The target was the putative cellobiose-specific phosphotransferase enzyme IIB component from the Terrabacteria group, possibly a single domain of it.

Target sequence: MKKITLLCAAGMSTSMLVKAMQKAAADENFECEIAAFPTSEAKEKAAGSDVILLGPQVRFQKGKIAELLPGIPVEAIDMRMYGRMDGAGVLKFAREKMNA

Starting nanobody (VHH), numbered sequentially along the chain: QVKLEESGGGLVQAGRSLRLSCAASEHNDSIQLMGWFRQAPGKERESVAVILVRIDLTSYADSVKGRFTISRDNAKKTLYLQMNSLKPEDTAVYYCAAMYDDEDEDDSWGQGTQVTVSS

Predicted starting complex, target first:
């Protein structure tokens, strides 16, 4: 089971994007866990992830998150995909980054 | 890279209002996000309010929803943060930032403006 973790600013919910990604994963028969947490919880909640995706509001923390969770790919979500709630696009991006 | 200059900070009593301004040096079509961020002493910088500029999508931290409003005036190249019903926990240095399409482009940050809310 693959684990995809989204990190966001506290209260700047990505719940609609997570739901769209979960739907895309189901449509593709891709078995994974997709969840979003605030960056303050990254060490505990993103541990063991196959990929970490950053909301645009917290992409400035990419370097810090990568240092905190070494060995896990940390990538910023494309702002256009984020704004469109493009769950299939973001899921495809995540799958490419976890296999790289 | 645009240059950003914040203004409008100060000392205010809890329950009062402040309006922050962020003047940009130029219009830049590569900017995807503008926003306000804050850092209290001993804490990490956090996002307060952002606009995804190409779709005018605003987003707010839960701690400020209903109290703060982000807006912008493209003709004046100015981003605003209206801060109502201020609380002591809003005390921080407030930064304006612009983030670009190219992830390798360094974000633009202002120098910050201090907001202090007394009880």
């Amino acid at each position: 089971m693959k684990k995809i973790t989204l990190l966001c600013a506290a209260g700047m919910s990505t719940s609609m994007l997570v739901k769209a990604m979960q739907k895309a994963a189901a449509d593709e028969n891709f078995e994974c866990e997709i969840a979003a947490f605030p960056t303050s919880e990254a060490k505990e909640k993103a541990a063991g992830s196959d990929v970490i995706l950053l909301g645009p509001q917290v992409r400035f923390q990419k370097g810090k998150i990568a240092e905190l969770l070494p060995g896990i790919p940390v990538e910023a979500i494309d702002m256009r995909m984020y704004g469109r709630m493009d769950g299939a696009g973001v899921l495809k991006f995540a799958r490419e980054k976890m296999n790289a | 890279q645009v240059k950003l200059e914040e203004s409008g900070g100060g000392l205010v009593q809890a329950g009062r209002s402040l309006r922050l301004s962020c003047a940009a040096s130029e219009h830049n079509d590569s900017i995807q996000l503008m926003g306000w961020f804050r850092q209290a002493p001993g804490k990490e910088r956090e996002s307060v309010a952002v606009i995804l500029v190409r779709i005018d999508l605003t987003s707010y931290a839960d701690s400020v929803k209903g109290r703060f409003t982000i807006s912008r005036d493209n003709a004046k190249k100015t981003l605003y943060l209206q801060m109502n019903s201020l609380k002591p926990e809003d005390t921080a240095v407030y930064y304006c930032a612009a983030m670009y399409d190219d992830e390798d482009e360094d974000d633009s940050w202002g120098q910050g403006t201090q907001v202090t809310v007394s009880s």

All structures and shifts in binding described here came from computation, not measurement.

Due to p.Asp101Glu/p.Glu103Pro, the interaction was predicted to be undermined. In the binder's CDR3, Asp101 had only grazed target Arg59 and Arg80. Glu103 had formed a salt bridge with target Lys62 and a hydrogen bond to the backbone of target Ala76, while lying near the like charge of target Glu75. Proline cannot make those side-chain bonds, but the candidate could not be placed reliably on the target, and neither change was isolated.

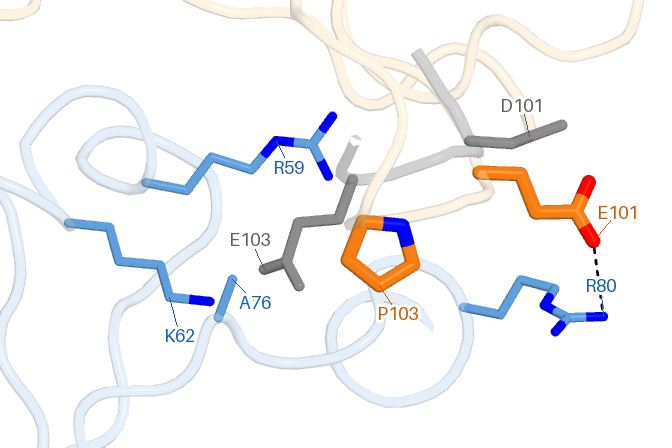
The changes p.Asp101Glu/p.Glu103Pro, with old side chains in gray, new ones in orange, and target Arg59, Lys62, Ala76 and Arg80 in blue. Each close-up shows one of several predicted models, with close polar atoms joined by dashes; some don't hold up in repeat predictions, and the text doesn't count them.

The p.Asp102Ser/p.Asp107Glu pair reduced predicted affinity. Both positions lay in the binder's CDR3, where Asp102 had brushed target Arg59 and Asp107 had formed a salt bridge with it. Glutamate keeps the charge but is longer, which may have spoiled the geometry. With no dependable pose, the serine could not be excluded as the cause.

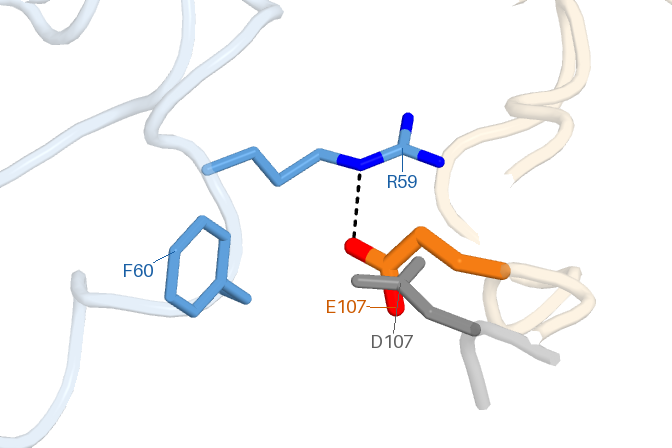
The p.Asp107Glu change beside target Arg59 and Phe60.

Applied to the starting design, p.Asp101Ala disfavored binding in the model and left the binder's placement uncertain. The slight contacts of Asp101 did not explain this, though a negative charge near the target's arginines may have been useful.

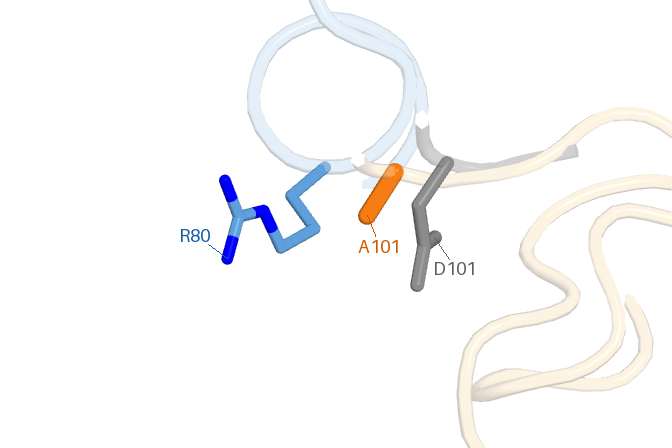
The p.Asp101Ala change beside target Arg80.

The complex with the binder bearing p.Ser59Ala was predicted to be looser than the starting one. Binder Ser59, in CDR2, had rested against target Met12. Removing its hydroxyl may have thinned that contact, but no trustworthy pose emerged to show it.

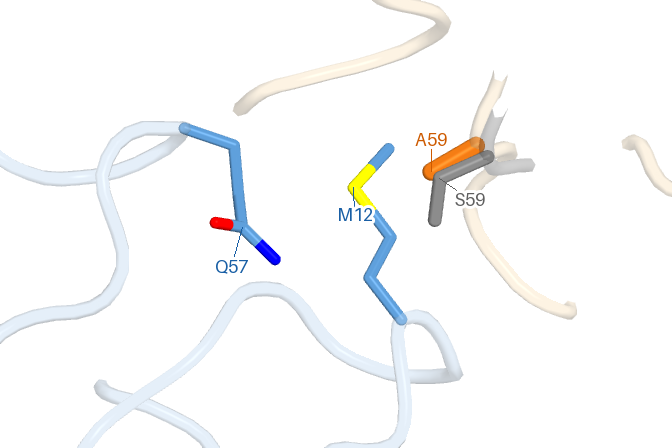
The p.Ser59Ala change beside target Met12 and Gln57.

With p.Glu103Ile/p.Asp107Trp, the computed interaction was weakened and the pose unresolved. Hydrophobic residues replaced the binder acids that had paired with target Lys62 and Arg59. Giving up both salt bridges was a plausible cause, although the cost could not be divided between them.

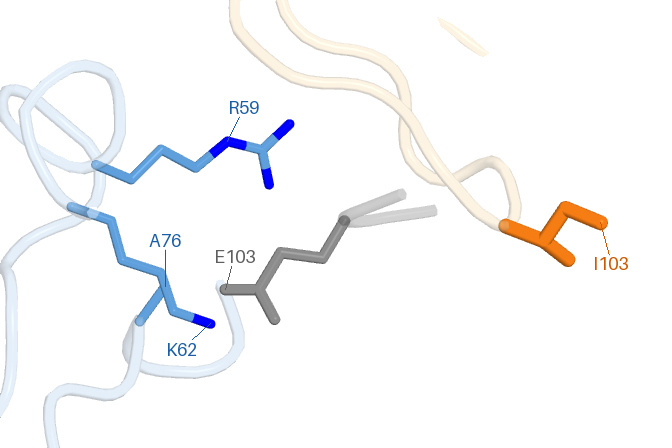
The p.Glu103Ile change, laid onto the earlier design's pose, with target Arg59, Lys62 and Ala76.

The p.Ser59Asn/p.Glu103Val substitutions lowered expected affinity. Asparagine put a polar amide where serine had met the oily target Met12, and valine could not reproduce the bonds of Glu103 to target Lys62 and Ala76. Either might have mattered, and the model gave no firm arrangement.

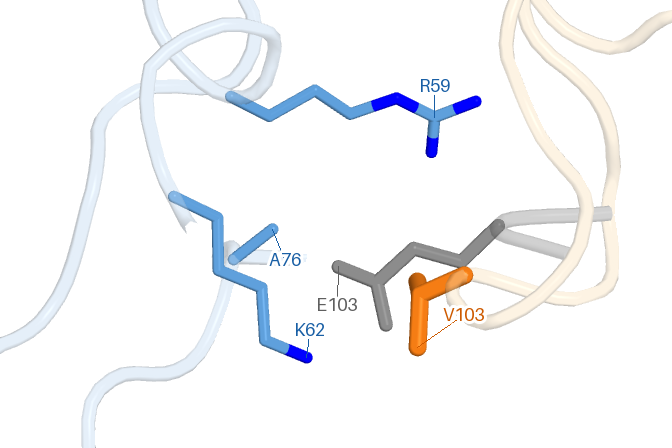
The p.Glu103Val change beside target Arg59, Lys62 and Ala76.

Introduced into the starting design, p.Met99Asp was predicted to work against binding. Met99, in the binder's CDR3, had lain against target Arg59 and Phe60. No reliable pose remained, suggesting that a short acid was a poor substitute for nonpolar contact, even beside an arginine.

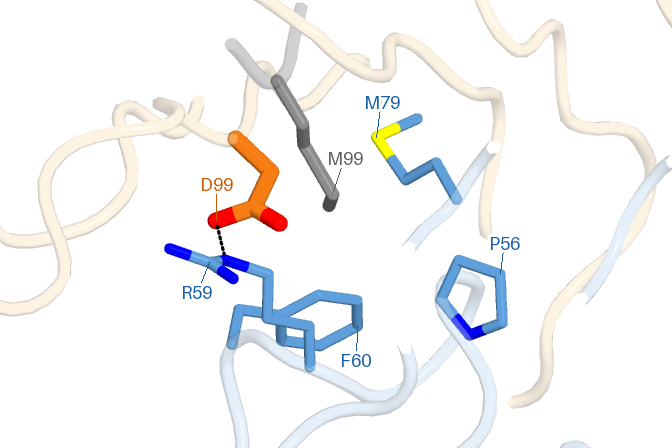
The p.Met99Asp change among target Pro56, Arg59, Phe60 and Met79.

The binder bearing p.Ser59Gly was expected to form a looser complex, and its position was poorly defined. Glycine left no side chain to meet target Met12 as serine had. As with alanine, shrinking the residue appeared to cost useful contact.

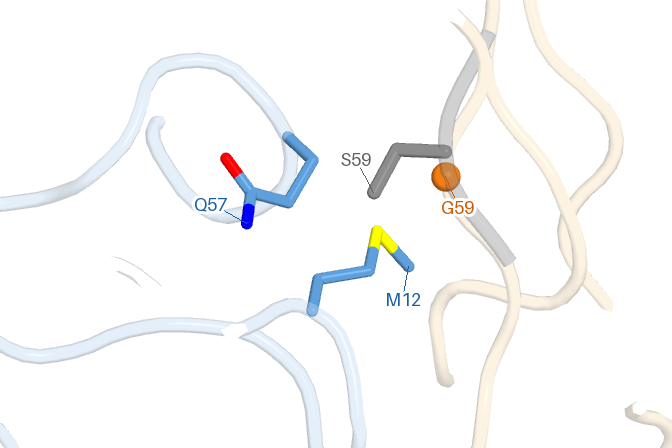
The p.Ser59Gly change beside target Met12 and Gln57.

Due to p.Ser59Met, the predicted interaction was greatly reinforced. Where serine had touched target Met12, methionine also reached target Tyr82. A long, flexible, nonpolar chain probably bridged these residues as serine, alanine, glycine and asparagine could not. Although binder Leu52 lost contact with target Tyr82, and binder Met99 with target Arg59, this candidate became the best design so far.

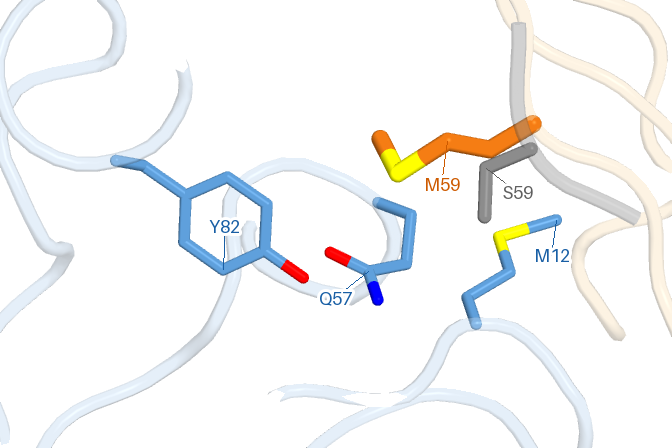
The p.Ser59Met change beside target Met12, Gln57 and Tyr82.

The p.Asp101Glu substitution, made on the Met59 design, was about neutral for predicted affinity and was not kept. Aspartate had just skimmed target Arg80, and glutamate made no steady contact with the target. Either acid seemed acceptable at this peripheral position.

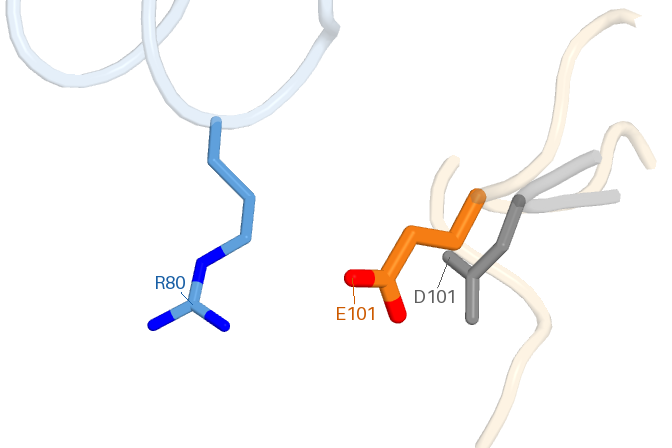
The p.Asp101Glu change beside target Arg80.

Applied to the best design so far, p.Val50Met/p.Asp107Ala strongly disfavored modelled binding. Val50, in the binder's CDR2, had sat against target Gln57, where methionine might have been too large. Alanine meanwhile removed the acid that paired with target Arg59. No credible pose was found, and the two effects could not be separated.

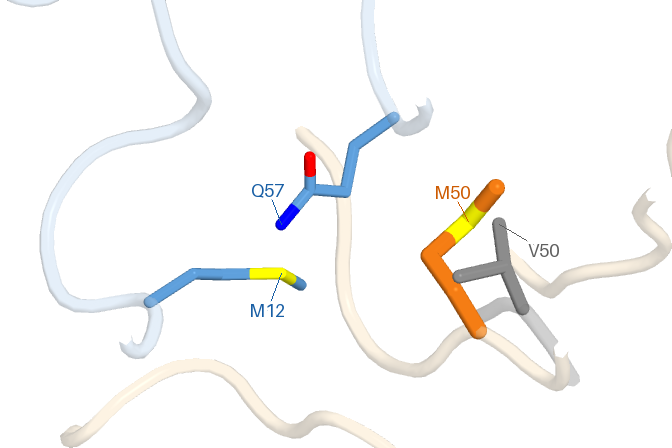
The p.Val50Met change beside target Met12 and Gln57.

The complex formed with p.Met99Asn was computed to be far looser than with the best design so far, and its geometry was uncertain. Binder Met99 had leaned on the ring of target Phe60. Since a neutral amide fared poorly, as the acid had, the likely problem was loss of the long hydrophobic chain rather than charge alone.

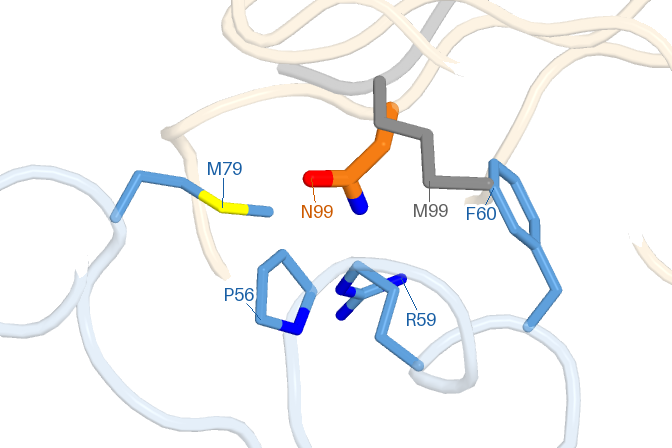
The p.Met99Asn change among target Pro56, Arg59, Phe60 and Met79.

Owing to p.Leu52Val, the predicted interaction was severely undermined, and no convincing pose remained. Leu52, in the binder's CDR2, had nestled against target Pro56. Valine is also hydrophobic but is shorter and branches nearer the backbone, so reach and shape probably mattered.

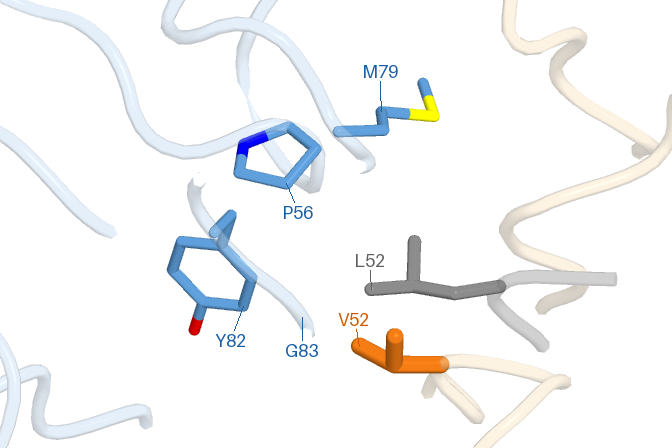
The p.Leu52Val change among target Pro56, Met79, Tyr82 and Gly83.

The p.Ile55Val/p.Glu103Asn pair enhanced predicted affinity and was carried forward with Met59. In CDR2, valine kept isoleucine's contact with target Gly83. Asn103 gave up the salt bridge to target Lys62 but escaped the like charge of target Glu75. It hydrogen-bonded to target Arg59 and to the backbone of target Ala76, against which it also rested. Binder Leu52 regained target Tyr82, and framework Lys65 settled against target Gly11. An amide may have suited this mixture of charges, bonding in ways proline, isoleucine and valine could not, but neither change was tested alone.

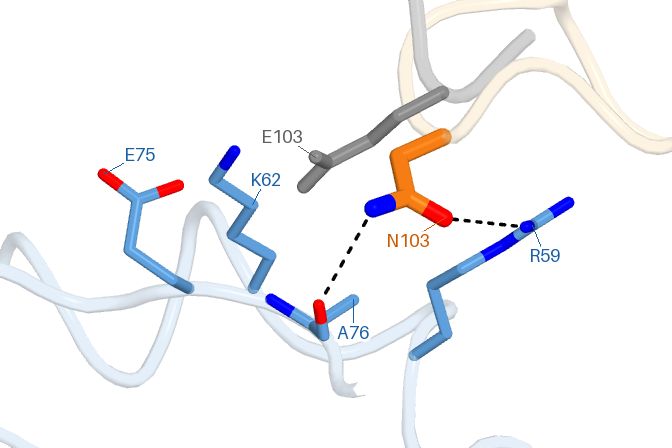
The p.Glu103Asn change among target Arg59, Lys62, Glu75 and Ala76.

Added to the best design so far, p.Leu52Tyr/p.Asp107Asn was computed to disfavor binding. Tyrosine kept leucine's contacts with target Pro56 and Tyr82, while Asn107 replaced the salt bridge to target Arg59 with a hydrogen bond. Binder Ser47, Leu57 and Met99 gained contacts with target Gln57, Gly83 and Pro56, respectively, but binder Leu33 lost target Pro56. The missing charge or a shift around the bulkier ring may have outweighed those gains.

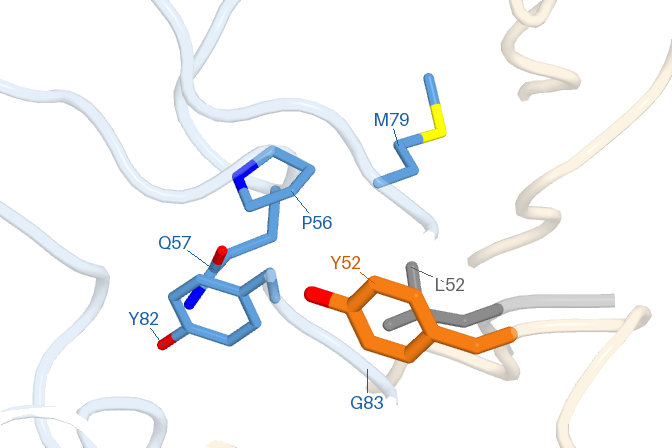
The p.Leu52Tyr change among target Pro56, Gln57, Met79, Tyr82 and Gly83.

The complex with the binder bearing p.Gln32Gly was predicted to be far tighter than with the best design so far, and the change was kept. Gln32, in CDR1, had pressed against target Met79, which glycine hardly reached. Binder Met99 also lost a contact with that residue. These losses did not explain the gain, though glycine may have relieved crowding or let the loop bend differently.

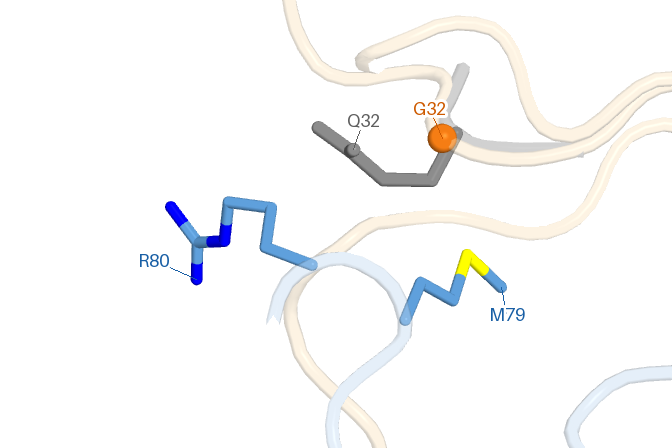
The p.Gln32Gly change beside target Met79 and Arg80.

This candidate, carrying p.Gln32Gly/p.Ile55Val/p.Ser59Met/p.Glu103Asn, was the best overall. It was predicted to bind far better than the starting nanobody, with a confidently modelled interface.

Final sequence: QVKLEESGGGLVQAGRSLRLSCAASEHNDSIGLMGWFRQAPGKERESVAVILVRVDLTMYADSVKGRFTISRDNAKKTLYLQMNSLKPEDTAVYYCAAMYDDNDEDDSWGQGTQVTVSS

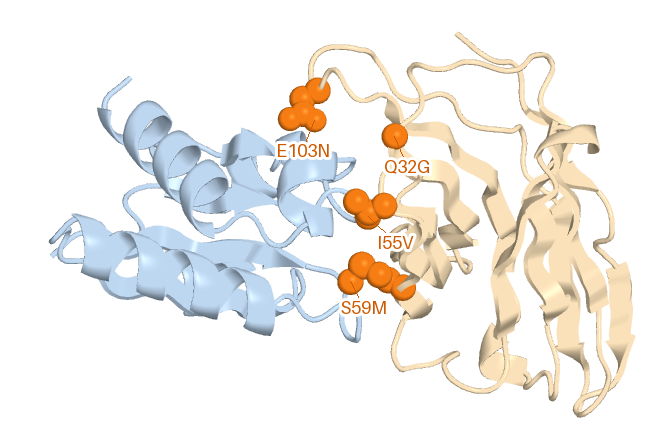
The whole final complex, with the target in pale blue, the binder in pale orange, and side chains that differ from the start as orange spheres.

Taken together, the predictions favored nonpolar binder side chains of adequate reach: methionine at 59 across target Met12 and Tyr82, leucine at 52 against target Pro56 and Tyr82, and methionine at 99 against target Arg59 and Phe60. Smaller residues at these positions, polar ones at 99 included, were the clearest things to avoid. Beside target Met79 the preference was reversed, with glycine favored over glutamine at binder position 32.

Around target Arg59, the predictions favored polar partners, namely Asp107 for a salt bridge and Asn103 for hydrogen bonds that also reached the target's Ala76 backbone. Every candidate that replaced Asp107 or put a nonpolar residue at 103 fared worse, though all evidence at these positions came from paired changes. Binder position 101 tolerated glutamate in the Met59 design, but not alanine in the starting one.

The remaining modelled contacts were not probed individually. Binder Leu33 met target Pro56 and Met79, Val50 met target Gln57, Arg54 met target Arg80, and Val55 met target Gly83, while the Tyr100 backbone bonded to target Arg59. The binder's framework also contributed, with Phe37, Arg45 and Trp109 around target Phe60, Glu44 paired with target Lys64, Ser47 at target Met12 and Gln57, and Asp62 and Lys65 bonded to the backbone of target Gly11. The favored design kept that framework intact and fitted its loops to the surrounding surface.